Student: An arginine on a loop stands out in this largely helical site on a DUF433 domain-containing protein from Chloroflexota.

The target is: MSTVMLSKTTYQRLQRKAQKSARTPDQVADELLRQQLAPKHAYIEVVEKITGPQAMIKGTRIPVSIIIGYLRMGETPESLVENILPHLTLAQVYDALSYYHDHQDEVEQELMENTEEYGRAYLRKHLGEEGYLRVTGQAK

The starting minibinder, of 66 residues, is: SNLPKLSAEEALETFEGFYDIASGNPHSNAGLFEMLVNYLLENSELSDDDKRYIRDGFEDWKREYL

Tutor: Every structure and binding effect here is computed, not measured.

Student: Evaluate swapping the binder's threonine 14 to leucine, glycine 24 to glutamine, asparagine 25 to serine and histidine 27 to tyrosine.

Tutor: This candidate is predicted to underperform the start. Originally, Thr14 rests against target His126, Gly24's backbone hydrogen-bonds to target Asn114, and the other two only graze the target. The variant cannot be placed reliably, and no single swap can be blamed.

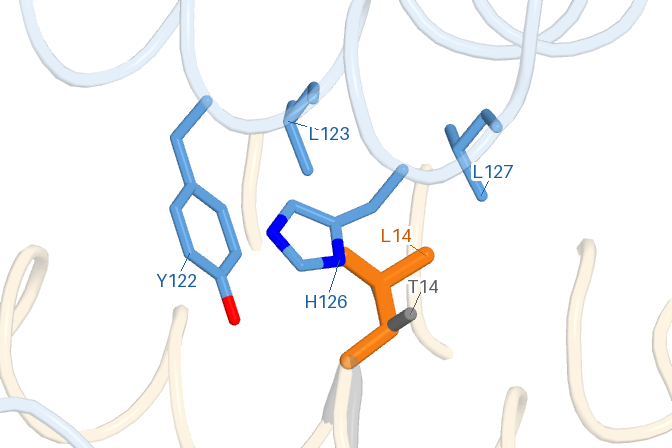
Threonine 14 to leucine, overlaid on the earlier pose near target Tyr122 and His126, with the old side chain gray, the new orange and target residues blue. Dashes in these pictures mark polar contacts in a single prediction; the description keeps to bonds found in a majority of the models.

Student: Does aspartate 20 to leucine improve recognition?

Tutor: No, predicted recognition worsens. Asp20 forms a salt bridge with target Lys49. Leucine cannot pair with that charge, which may be why no dependable binding arrangement emerges.

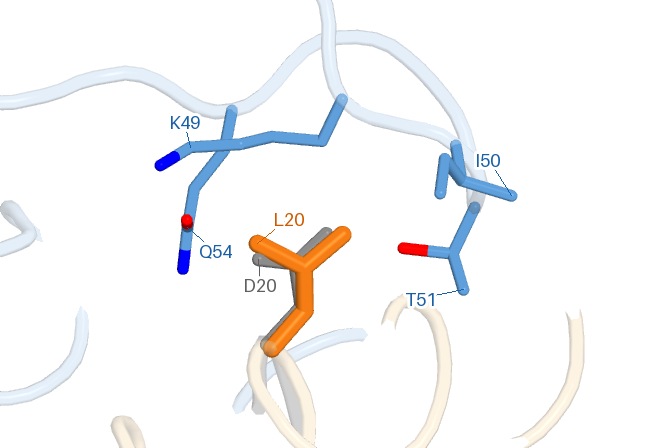
Aspartate 20 to leucine, near target Lys49, Ile50 and Thr51.

Student: How would phenylalanine 18 to valine change engagement?

Tutor: It weakens modelled engagement. Phe18 lies against target Gly119, Tyr122 and Leu123. Valine is probably too short to cover that surface, though the variant's placement is uncertain.

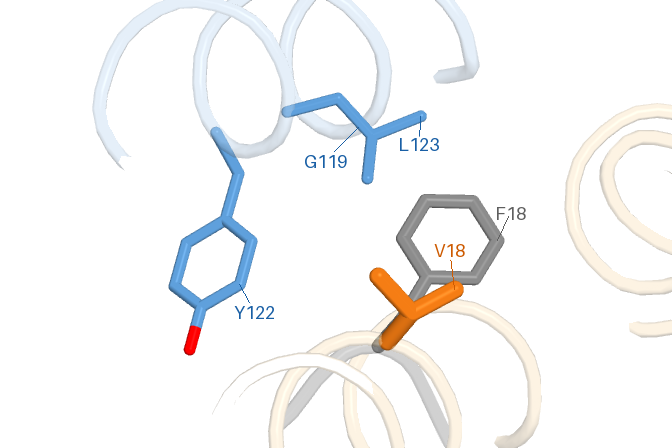
Phenylalanine 18 to valine, near target Gly119, Tyr122 and Leu123.

Student: Is leucine 36 to phenylalanine a gain or a loss?

Tutor: Seemingly a wash in the predictions, so leucine stays. The ring keeps contact with target Leu123 and Leu127 and also reaches Val135, but leucine apparently supplies enough hydrophobic surface already.

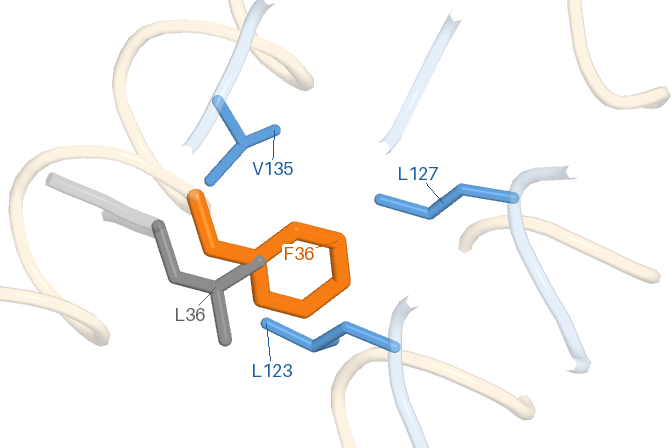
Leucine 36 to phenylalanine, near target Leu123, Leu127 and Val135.

Student: How does glycine 24 to leucine compare with the best design so far?

Tutor: It is expected to underperform. Leucine touches target Glu113 and Asn114, but the backbone hydrogen bond to Asn114 disappears. A greasy side chain may be poor compensation among polar neighbours.

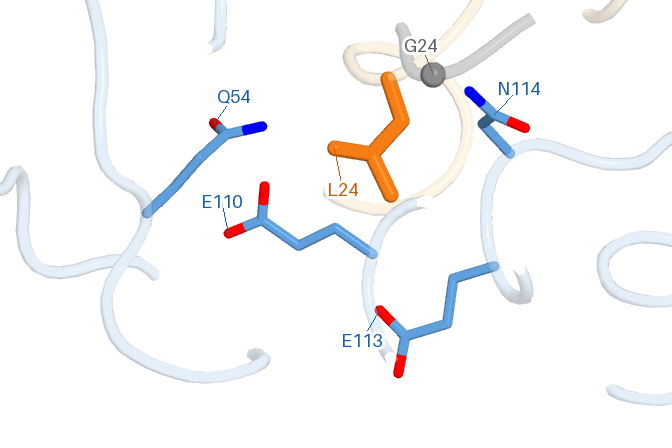
Glycine 24 to leucine, near target Glu113 and Asn114.

Student: Does recognition improve with tyrosine 19 to aspartate, glycine 24 to histidine, methionine 35 to phenylalanine and tyrosine 39 to leucine?

Tutor: No, computed recognition worsens. Beforehand, Tyr19 hydrogen-bonds to target Arg61, Met35 touches target Val135, and Tyr39 spans target Leu127, Gly131, Arg134 and Val135. With these and Gly24 all altered, and no trustworthy new structure, the cause is unresolved.

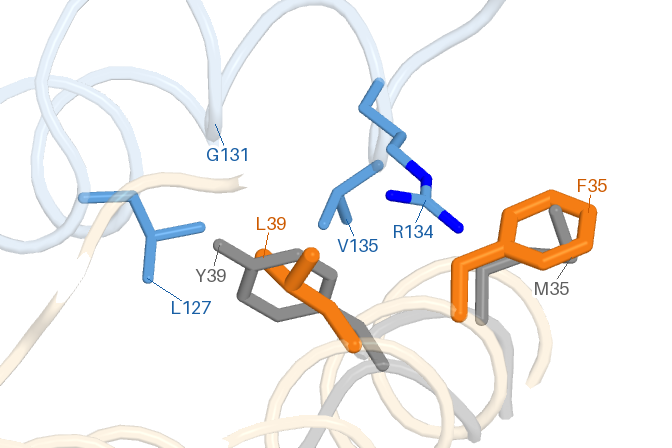
Tyrosine 39 to leucine and methionine 35 to phenylalanine, near target Leu127, Arg134 and Val135.

Student: What would asparagine 25 to glycine do to engagement?

Tutor: It greatly strengthens predicted engagement, giving the best design so far. Asn25 only brushes target Asn114, and glycine's own contacts are also light. Its neighbours change, however: Ile21's backbone now hydrogen-bonds to target Asn114, Gly24's switches from Asn114 to target Ser65, and Pro26 meets target Gly69. Glycine's flexibility probably lets this binder loop settle better.

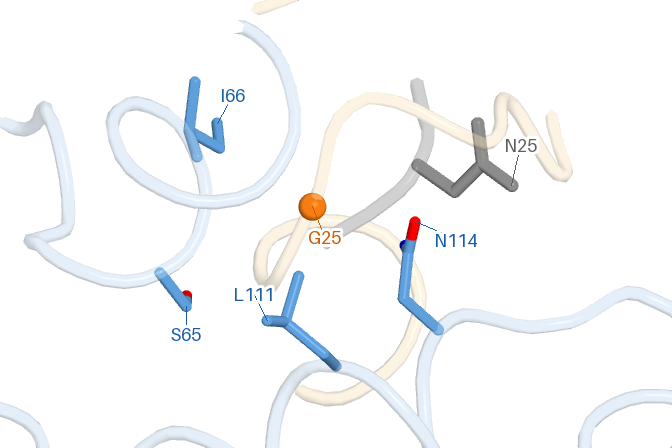
Asparagine 25 to glycine, near target Ser65, Ile66, Leu111 and Asn114.

Student: Would you call aspartate 20 to proline a gain or a loss?

Tutor: A predicted loss. Asp20 now touches target Lys49 and hydrogen-bonds to the target's Ile50 backbone and Thr51. Proline merely leans on Thr51, forfeiting those bonds and perhaps straining the binder's first helix.

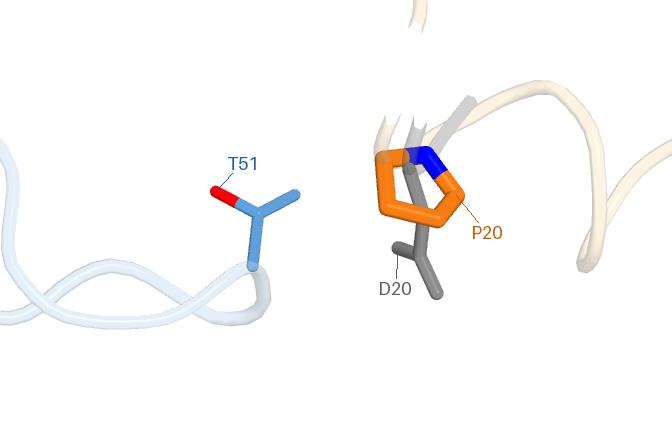
Aspartate 20 to proline near target Thr51, with the old binder overlaid on the new pose.

Student: Evaluate threonine 14 to methionine.

Tutor: It is predicted to underperform the best design so far. Methionine extends beyond target His126 to Tyr122, Leu123 and Leu127, while binder Tyr39 loses Leu127. It may crowd that tyrosine, though the contacts do not settle this.

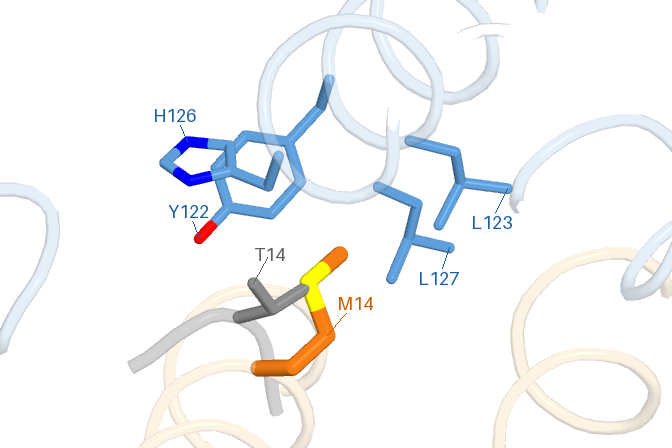
Threonine 14 to methionine, near target Tyr122, Leu123, His126 and Leu127.

Student: Does methionine 35 to threonine improve recognition?

Tutor: No, modelled recognition worsens sharply. Threonine, in the second helix, keeps target Val135, hydrogen-bonds to its backbone and reaches target Gln138 and Ala139. Elsewhere, binder Ile21 and Gly24 lose their backbone bonds to target Asn114 and Ser65, which plausibly outweighs the local gains.

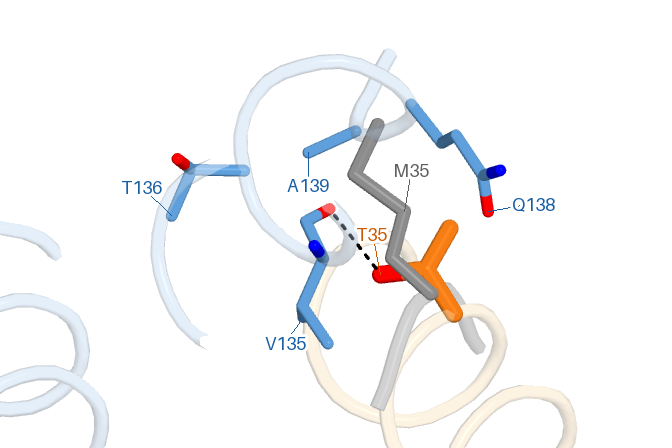
Methionine 35 to threonine, near target Val135, Gln138 and Ala139.

Student: How would glutamate 64 to lysine change engagement?

Tutor: It greatly weakens predicted engagement. Glu64, in the binder's third helix, sits against target Arg61. Lysine puts a positive charge beside another, so repulsion is the likely cause.

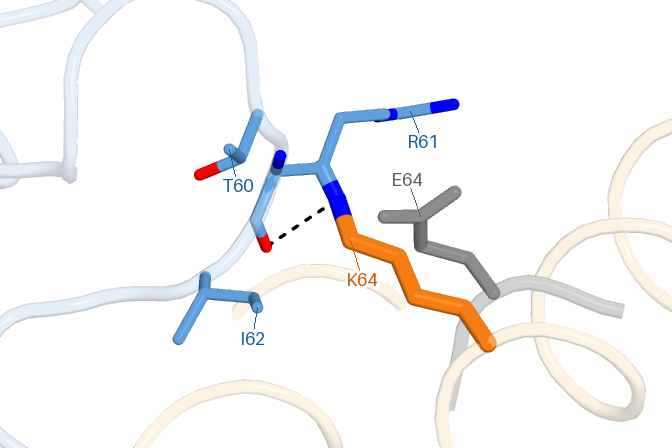
Glutamate 64 to lysine, near target Arg61.

Student: Is glutamate 13 to arginine a gain or a loss?

Tutor: A computed gain, and it is carried forward. Glu13 touches target Ile50, whereas arginine only skims target Tyr122. Binder Glu64 gains a salt bridge with target Arg61, so the benefit may be indirect.

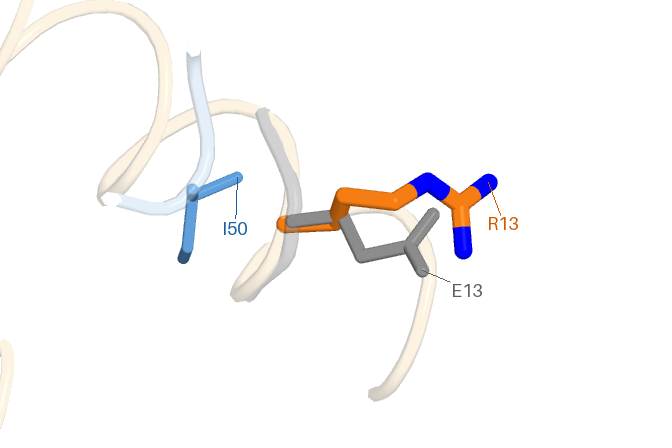
Glutamate 13 to arginine, with target Ile50.

Student: Evaluate threonine 14 to valine, glycine 17 to valine, glycine 24 to glutamine and asparagine 29 to leucine together.

Tutor: This candidate is predicted to outperform the best design so far, and replaces it. Val14 touches target His126 more lightly, while Val17 nestles against target Ile50 and Tyr122, where glycine offered little. Gln24 adds contact with target Glu110 and a hydrogen bond to Glu113. Leu29 trades a hydrogen bond for packing against target Asn114 and Thr115. This comparison alone credits no individual swap.

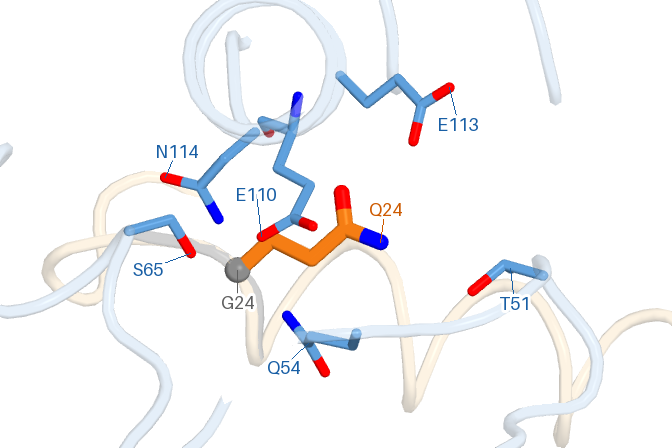
Glycine 24 to glutamine, near target Ser65, Glu110 and Glu113.

Student: Does changing glutamine 24 to glycine improve recognition?

Tutor: No, predicted recognition worsens. The backbone bond to target Ser65 survives, but the contacts with Glu110 and Glu113 vanish. This isolates glutamine as helpful in this design, probably because its amide suits those acidic neighbours.

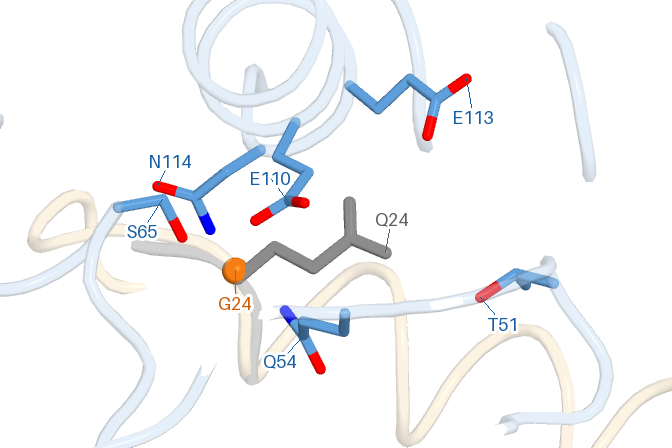
Glutamine 24 to glycine, near target Ser65, Glu110 and Glu113.

Student: How would leucine 3 to arginine affect engagement?

Tutor: It leaves modelled engagement about unchanged, so leucine stays. Leu3, in the binder's opening loop, rests on target Glu130. Arginine only grazes that glutamate and Gly128, forming no salt bridge.

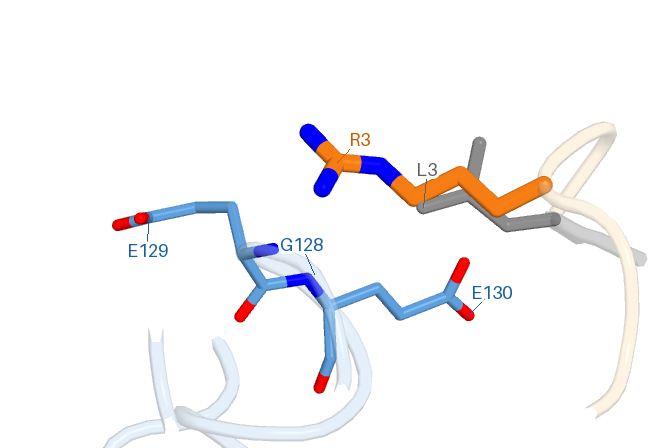
Leucine 3 to arginine, near target Gly128 and Glu130.

Student: Is combining asparagine 2 to glycine, leucine 3 to isoleucine, isoleucine 21 to leucine and alanine 22 to threonine a gain or a loss?

Tutor: A large predicted loss. Position 2 has no stable contact either way, position 3 keeps target Glu130, and positions 21 and 22 keep their backbone bonds to target Asn114. Leu21 also reaches target Glu113. Binder Asp20 loses its salt bridge with target Lys49, which may contribute, but the responsible swap is unclear.

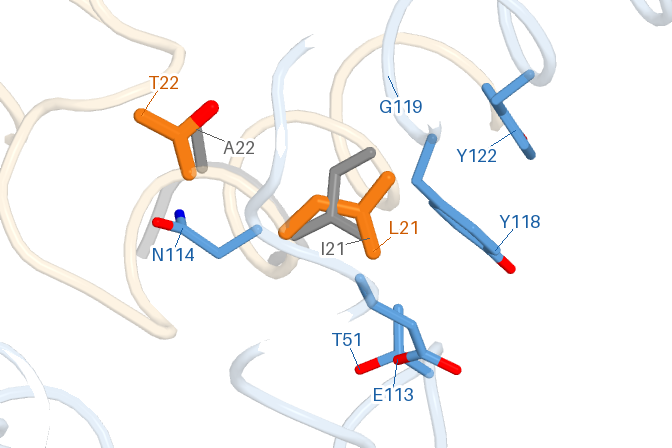
Isoleucine 21 to leucine and alanine 22 to threonine, near target Glu113, Asn114 and Tyr118.

Student: Which design is best overall?

Tutor: The one carrying Arg13, Val14, Val17, Gln24, Gly25 and Leu29, predicted to bind far better than the start.

Its sequence is: SNLPKLSAEEALRVFEVFYDIASQGPHSLAGLFEMLVNYLLENSELSDDDKRYIRDGFEDWKREYL

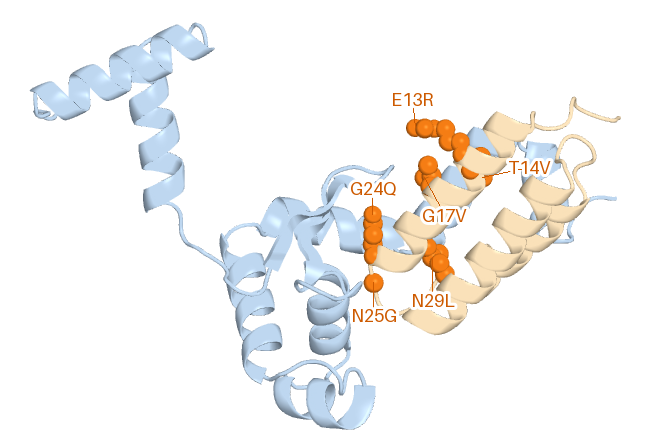
The whole final complex, with the target pale blue, the binder pale orange and side chains differing from the start as orange spheres.

Student: What does this target want from a binder?

Tutor: The predictions favor glycine at binder position 25 and, alongside it, glutamine at 24 facing target Glu110 and Glu113, with nearby backbone bonds to target Ser65 and Asn114 intact. They favor acidic side chains at 20 and 64, opposite target Lys49 and Arg61, and arginine over glutamate at 13.

The modelled hydrophobic contact rests on a large ring at 18 against target Gly119 and Leu123, joined by binder Val17, Ile21, Leu32, Met35, Leu36 and Tyr39. Positions 3 and 36 tolerate the single swaps tried.

The predictions argue against shrinking Phe18, leucine or proline at 20, leucine at 24, methionine at 14, threonine at 35 and lysine at 64. Extra contacts alone do not ensure better predicted binding, especially when backbone hydrogen bonds are lost in exchange.